# Side-chain choices in an antibody Fv against a UPF0235 protein

The target was D1222_01615, a UPF0235 family protein from Alphaproteobacteria.

Target sequence: MRLSVRVTPNASADRIEDLTHDADGRPSLKVRVRAVPEKGKANVAVEALLAKALGLPKSAVKVVTGQASRTKGVDIETENGSAAARQIEEWMGDG

Starting Fv, heavy chain (HC) and light chain (LC): VH: QVQLVQSGAEVKKPGASVKVSCKASGYILTAQPYHWVRQAPGQGLEWMGRIVPGMEDIRYAPRLQDRVTMTRDTSTSTVYMELSSLRSEDTAVYYCARLGNHSEESYWGQGTTVTVSS VL: DVVMTQSPLSLPVTLGQPASISCKSSQSLLYYGGYWLLHWFQQRPGQSPRRLIYKGSNRSSGVPDRFSGSGSGTDFTLKISRVEAEDVGVYYCMQSVQKPYTFGQGTRLEIK

The two are predicted to dock like this:
């Protein structure tokens, strides 16, 4: 599955927050990480945070678009109907 | 079978706080959305917020976000709603509900009457 | 805030006859992914609400098939094909497209 994430680096904590929506109504999950935005460190921190929150191995979560952008596309490898898939649906499925 | 049991009725003075509990009996609390909805006497329904236990996904009605706190205790399968700086307009029945947006699940607590009077 | 407007606000019905409740929103309830975040609830006298319909037309668990939801965009309808005595109560629509999630004013269904 693909998840849109809006990232705040250099934050005081690693934390998943609420949603934001763009002009077209696309939801992005707001995420804060302590990591600096440089040399892919924020991307690794986002992957680790989401993997932990979803109960998945780190290898199942990968930033695949927007590596240098605040808005990132994240691929999540999980089965349909899994606990992780249901959590993503509840995060993203309402405004 | 899910059963939601809320804490008992409360009478409060203006300026106080109230914390209402909602226990999901008969199963372990899961990553499902729990909503809080209140109803003033003779009035319609007002959404206050929702929490997904076990995750950091908490959403508040903007009008209430400075006064409401929603928490959970996974070890007791309980979610909580705390409302501070109470006013007479907060007099209502407070409901918790487990409502899936992508599933047919719909479970409601029995309601908790909170009366704010001087 | 998304304003949800129900009509009628009072609905006297003869037992066994159909009933229809309208809900109009101040903006489209289309959500990303192509579905409607519009839901219907029933509150019988002295009871907690229960959800009848979610995402426009899906019945919640245990809801009889005489209840159906339809509509799109800003215009949604709850229908009861054949009203029964236990259908007395107040019916609310709700949107969950954006915070705060908002309910309509309610439609009171009574047996005349």
């Amino acid at each position: 599955m693909r998840l849109s994430v809006r990232v705040t680096p250099n934050a005081s904590a690693d934390r998943i927050e609420d949603l934001t929506h763009d002009a077209d109504g696309r939801p992005s999950l707001k995420v804060r990480v302590r990591a600096v935005p440089e040399k892919g460190k924020a991307n690794v921190a986002v992957e680790a945070l989401l993997a932990k929150a979803l109960g998945l191995p780190k290898s199942a979560v990968k930033v695949v678009t927007g590596q240098a952008s605040r808005t990132k596309g994240v691929d999540i490898e999980t089965e349909n109907g899994s606990a992780a898939a249901r959590q993503i649906e509840e995060w993203m499925g309402d405004g | 079978q899910v059963q939601l049991v809320q804490s008992g009725a409360e009478v409060k003075k203006p300026g106080a706080s109230v914390k209402v509990s909602c226990k999901a009996s008969g199963y372990i609390l899961t990553a499902q959305p729990y909503h809080w909805v209140r109803q003033a006497p003779g009035q319609g329904l007002e959404w206050m917020g929702r929490i997904v236990p076990g995750m950091e996904d908490i959403r508040y009605a903007p009008r209430l976000q400075d006064r409401v706190t929603m928490t959970r205790d996974t070890s007791t399968s309980t979610v909580y709603m705390e409302l501070s700086s109470l006013r007479s307009e907060d007099t209502a029945v407070y409901y918790c509900a487990r409502l899936g947006n992508h599933s047919e699940e719909s479970y409601w607590g029995q309601g908790t009457t909170v009366t704010v009077s001087s | 805030d998304v304003v949800m407007t129900q009509s009628p606000l009072s609905l006297p019905v003869t037992l066994g006859q159909p009933a229809s409740i309208s809900c109009k929103s101040s903006q489209s309830l289309l959500y990303y992914g192509g579905y409607w975040l519009l839901h219907w609830f029933q509150q019988r006298p002295g009871q907690s609400p229960r959800r009848l319909i979610y995402k426009g037309s899906n019945r919640s668990s245990g809801v009889p098939d005489r209840f159906s939801g339809s509509g799109s965009g800003t215009d949604f309808t709850l229908k009861i094909s054949r009203v029964e005595a236990e259908d007395v109560g107040v019916y609310y629509c709700m949107q969950s497209v954006q915070k705060p999630y908002t309910f309509g004013q309610g439609t009171r269904l009574e047996i005349k």

The site combined the target's strands around Asp18 and Pro27, a helix carrying Glu89, Glu90 and Trp91, and a short tail ending in Asp94 and Gly95. Residues are numbered sequentially along each chain, without an antibody numbering scheme. All structures and effects described here came from computational prediction, and none was measured.

## The light-chain loops

The starting Fv served as the current lead. The first design carried LC Tyr101→Asp in CDR-L3, where the tyrosine lay against target Gly95 and hydrogen-bonded to its backbone. A large predicted loss followed, and the Fv could no longer be placed reliably. Aspartate probably fell short of the tail while bringing negative charge toward an already acidic surface.

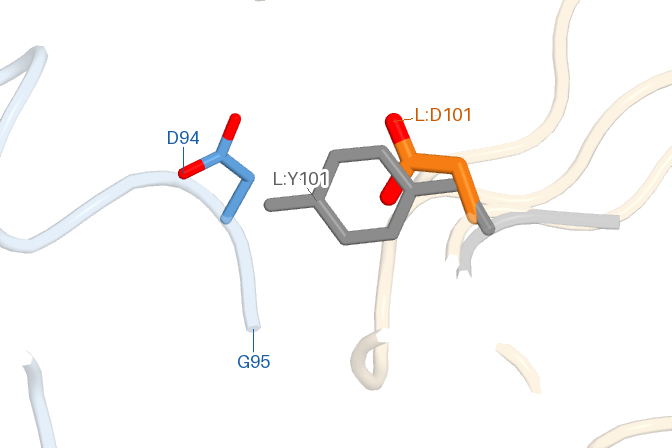
LC Tyr101→Asp is shown with the old side chain in gray, the new one in orange, and target Asp94 and Gly95 in blue. In every panel, a dashed line is a polar contact in that particular model; only those that persist from model to model count as bonds in the text.

LC Val97→Tyr enlarged a residue of the same loop that only grazed target Gly95. The calculation strongly disfavored it. No dependable complex emerged, so the cause was uncertain, but there may have been too little room for an aromatic ring.

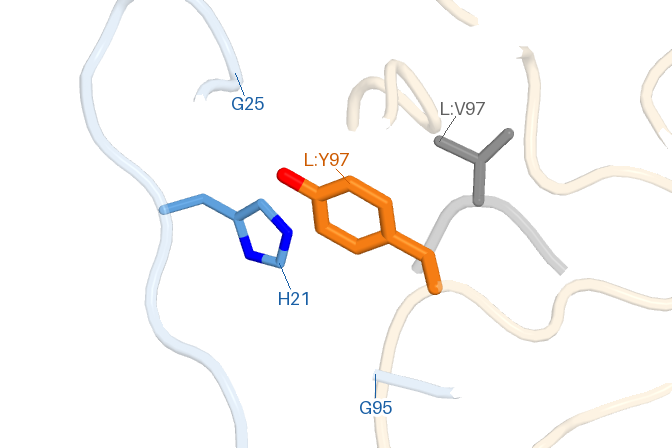
LC Val97→Tyr is shown with target His21, Gly25 and Gly95.

Also in CDR-L3, LC Lys99→Leu replaced a lysine that formed a salt bridge with target Asp18. This design scored far below the current lead and had no well-defined binding mode. Leucine cannot pair with a carboxylate, which suggested that positive charge was useful here.

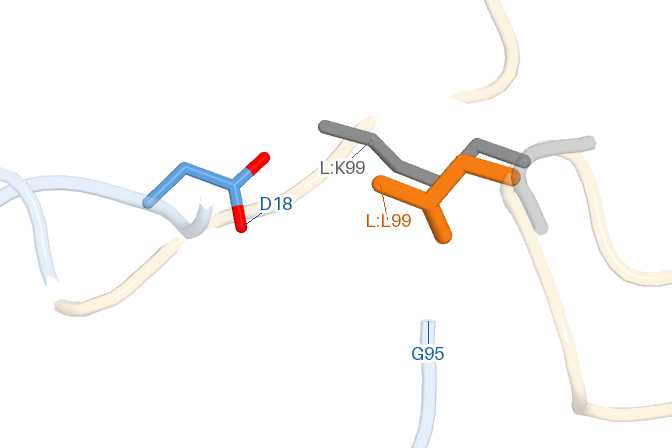
LC Lys99→Leu is shown with target Asp18 and Gly95.

In CDR-L1, LC Tyr32→Gln removed a ring that rested on target Arg26 and Pro27. The modelled interface deteriorated sharply, leaving the docking uncertain. Aromatic faces fit well against proline and arginine, and a flexible amide was probably a poor replacement.

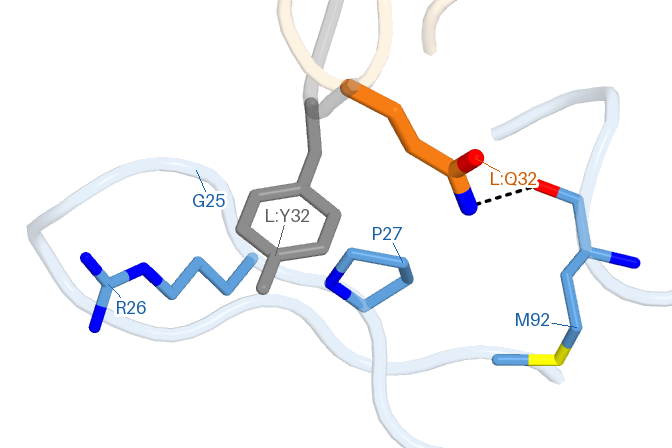
LC Tyr32→Gln is shown with target Gly25, Arg26, Pro27 and Met92.

## Along the target's strands

HC Glu56→Tyr altered a CDR-H2 residue in marginal contact with target Ile16. The result was a predicted gain, and this design became the current lead. The tyrosine lay against target Arg15; elsewhere, HC His102 gained a hydrogen bond to target Glu89, and LC Tyr31 settled against target His21. The added packing may explain the gain, perhaps helped by the removal of negative charge near an acidic site.

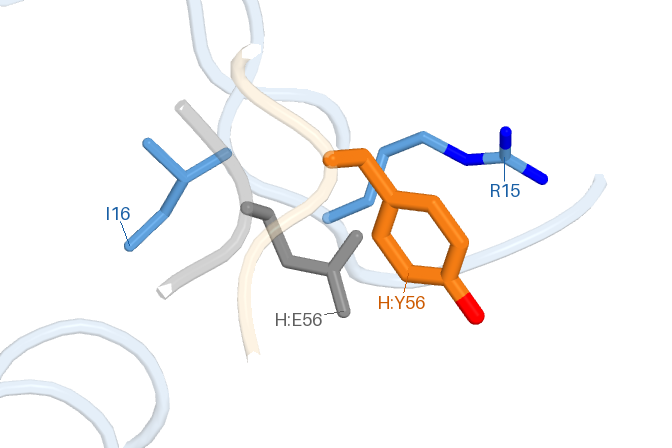
HC Glu56→Tyr is shown with target Arg15 and Ile16.

The next design added HC Gly100→Arg + LC Tyr32→Gln. The glycine, in CDR-H3, just reached target Glu90, while the tyrosine covered target Gly25, Arg26 and Pro27. The pair scored far below the current lead and gave no trustworthy complex. Because the glutamine had already caused a large predicted loss alone, little could be learned about the arginine.

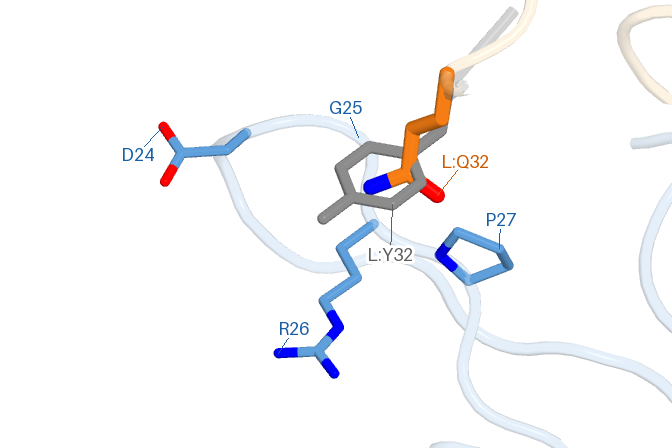
LC Tyr32→Gln is shown with target Asp24, Gly25, Arg26 and Pro27.

HC Arg59→Lys + LC Tyr32→Phe shortened a basic CDR-H2 side chain and took the hydroxyl from the ring beside target Pro27. The arginine had formed a salt bridge with target Asp18, leaned on Leu19, and hydrogen-bonded to the backbone of Trp91, Asp94 and Gly95. The predicted loss was large, with no reliable placement of the Fv. Lysine probably could not reproduce the spread of bonds made by a guanidinium group, although the missing hydroxyl may also have mattered.

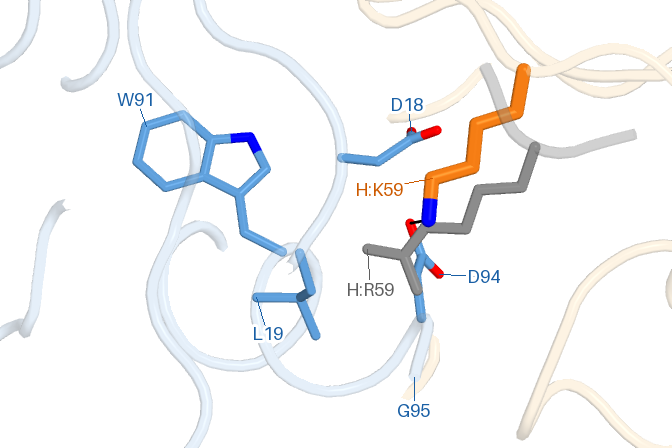
HC Arg59→Lys is shown with target Asp18, Leu19, Trp91, Asp94 and Gly95.

## Around the helix and tail

HC Val52→Leu + HC Asn101→Met changed CDR-H2 and CDR-H3 together. The valine had brushed target Gln87, and the asparagine had hydrogen-bonded to target Glu90 and Asp94. The modelled interface improved, and both substitutions joined HC Tyr56 in the current lead. Leucine reached target Trp91, while methionine kept a backbone hydrogen bond to target Glu90 and lay along Asp94. HC His102 traded its bond to target Glu89 for bonds with Glu90 and Gly93. Better nonpolar packing was a plausible cause, but neither substitution could be credited separately.

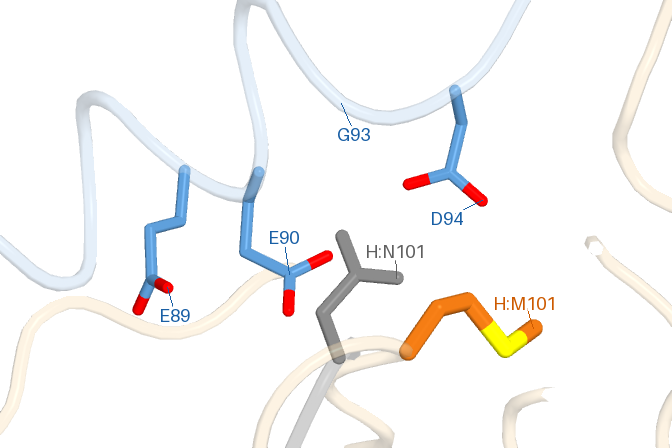
HC Asn101→Met is shown with target Glu89, Glu90, Gly93 and Asp94.

In HC Pro53→Leu + LC Ser96→Ala, the CDR-H2 proline had scarcely met target Gln87, whereas the CDR-L3 serine had hydrogen-bonded to target Asp94 and, backbone to backbone, to Gly95. The calculation disfavored the pair. Leucine found no consistent partner, and alanine kept only the backbone bond. HC Arg50 and HC Arg59 gained salt bridges to target Asp94, but other hydrogen bonds to the tail disappeared. Either the lost hydroxyl or a loop loosened by removing proline could have been responsible.

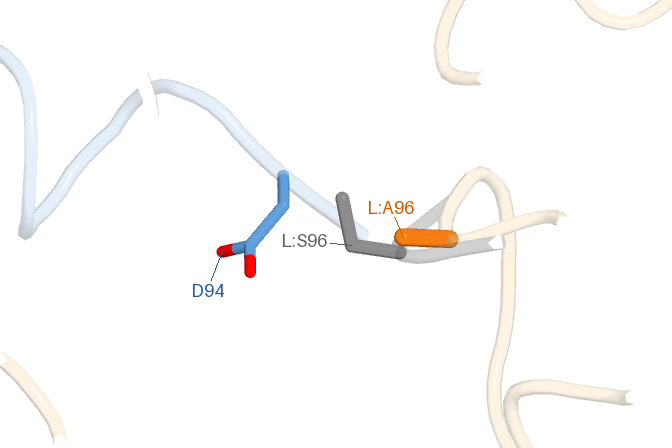
LC Ser96→Ala is shown with target Asp94.

HC Thr30→Gln + LC Leu37→Gln replaced a CDR-H1 threonine at the fringe of target Arg86 and a framework leucine against target Asp94. This design scored below the current lead. HC Gln30 made no lasting contact, and LC Gln37 exchanged the leucine's packing for a hydrogen bond to the backbone of target Gly93. That bond apparently did not offset the losses, which included CDR-H2 contacts with target Leu19 and Trp91, though each substitution's share was unresolved.

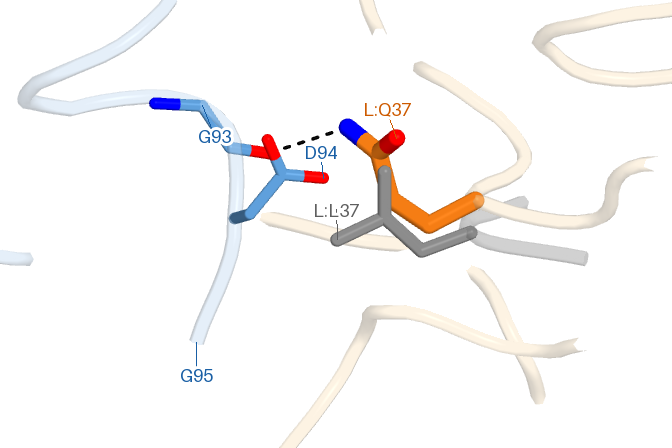
LC Leu37→Gln is shown with target Gly93, Asp94 and Gly95.

HC Arg50→Leu removed a CDR-H2 side chain that hydrogen-bonded to the backbone of target Glu90. The modelled interface deteriorated severely, and no convincing arrangement remained. A long, positive hydrogen-bond donor probably suited the acidic end of the helix in a way that leucine could not.

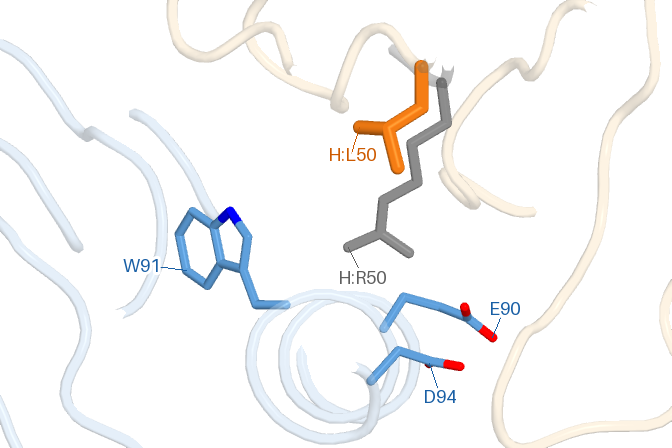
HC Arg50→Leu is shown with target Glu90, Trp91 and Asp94.

HC Arg50→Phe + LC Val97→Trp changed the same arginine along with the valine, whose backbone now bonded to that of target Gly95. The combination was strongly disfavored, and its binding geometry was undetermined. This agreed with the single substitutions at both positions, and could reflect the lost donor, excess bulk, or both.

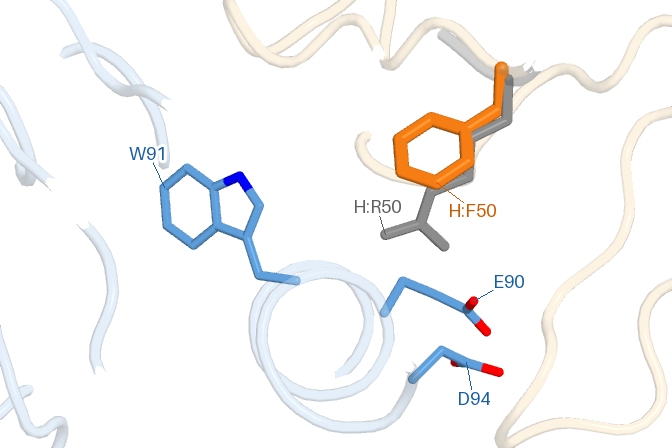
HC Arg50→Phe is shown with target Glu90, Trp91 and Asp94.

## Across strand and helix

HC Asp57→Trp replaced a CDR-H2 aspartate that touched and hydrogen-bonded to target Trp91. It produced a large predicted gain and was carried into the current lead. The tryptophan spread across target Ile16, Glu17, Asp18, Leu29 and Trp91 and hydrogen-bonded to the Ile16 backbone. HC Arg59 gained a salt bridge to target Asp94, although it and HC Leu52 gave up some packing. The indole probably filled the space between strand and helix, and it also removed a negative charge that had sat near target Asp18 in the starting complex.

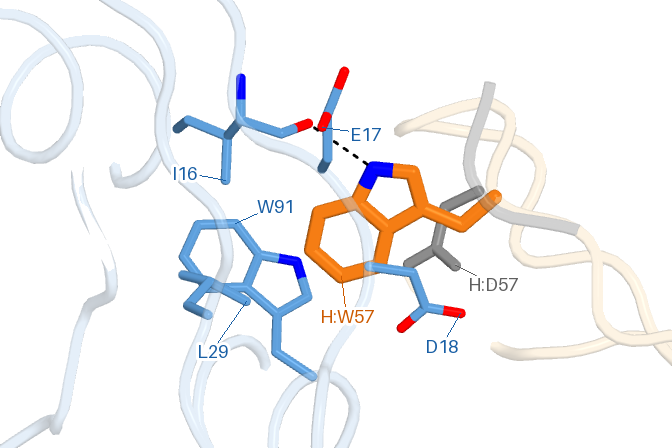
HC Asp57→Trp is shown with target Ile16, Glu17, Asp18, Leu29 and Trp91.

In CDR-H3, HC His102→Phe altered a residue that lay against target Glu89 and Gly93 and bonded through its backbone to Glu90. The design scored far below the current lead. Phenylalanine kept those same contacts, so they did not explain the result. HC Arg59 and LC Tyr31 lost bonds to target Asp94, however, which hinted at an indirect disturbance of the tail.

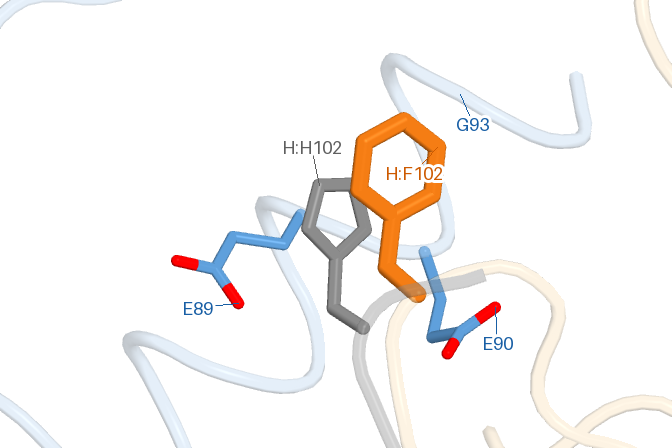
HC His102→Phe is shown with target Glu89, Glu90 and Gly93.

HC Arg59→Lys + LC Leu37→Phe changed the arginine now bridging target Asp18 and Asp94, together with the leucine resting on Asp94. A large predicted loss resulted. Lysine kept the salt bridge to target Asp94 but not the one to Asp18. Phenylalanine contacted target Gly93, while LC Tyr31 lost its hold on target Met92 and Gly93. Lysine's shorter reach and crowding by the new ring were both possible causes.

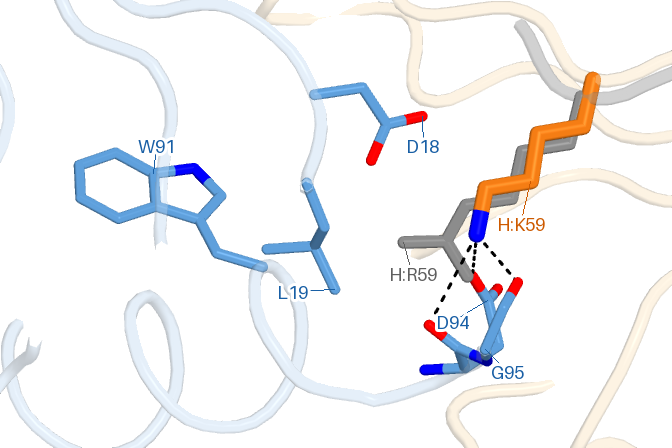
HC Arg59→Lys is shown with target Asp18, Leu19, Trp91, Asp94 and Gly95.

## The interface as a whole

The best design carried HC Val52→Leu + HC Glu56→Tyr + HC Asp57→Trp + HC Asn101→Met, with the light chain unchanged. It scored far above the starting Fv, and its interface was predicted with confidence.

Final sequence: VH: QVQLVQSGAEVKKPGASVKVSCKASGYILTAQPYHWVRQAPGQGLEWMGRILPGMYWIRYAPRLQDRVTMTRDTSTSTVYMELSSLRSEDTAVYYCARLGMHSEESYWGQGTTVTVSS VL: DVVMTQSPLSLPVTLGQPASISCKSSQSLLYYGGYWLLHWFQQRPGQSPRRLIYKGSNRSSGVPDRFSGSGSGTDFTLKISRVEAEDVGVYYCMQSVQKPYTFGQGTRLEIK

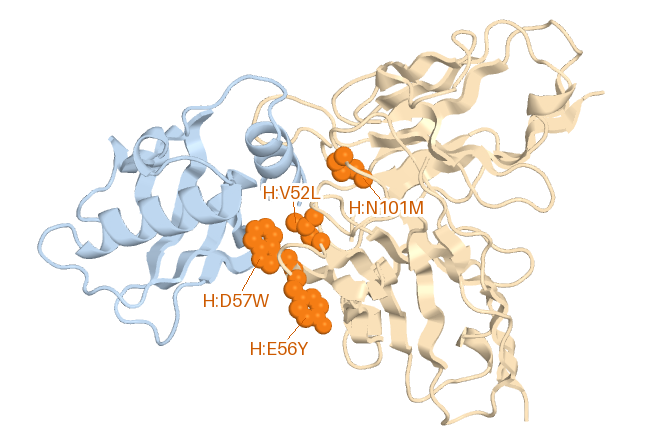
The whole final complex is shown with the target in pale blue, the Fv in pale orange, and side chains that differ from the start as orange spheres.

The predictions favored a binder that combined aromatic packing on the target's strands with positive charge and hydrogen-bond donors around its acidic residues. The clearest gain came from tryptophan at HC 57, spanning target Ile16 and Trp91. Tyrosine at HC 56 and the pair of HC Leu52 and HC Met101 were also favored, although of these only the methionine remained a prominent contact. On the light chain, the preferred arrangement kept Tyr32 against target Arg26 and Pro27, with LC Tyr31, Tyr35, Leu37, Ser96 and Tyr101 surrounding the helix end and tail.

The calculation also favored retaining HC Arg50, HC His102 and LC Lys99 and, on the evidence of paired substitutions, HC Arg59. It argued against nonpolar replacements for the first three, an acid at LC 101, glutamine at LC 32, and bulky rings at LC 97.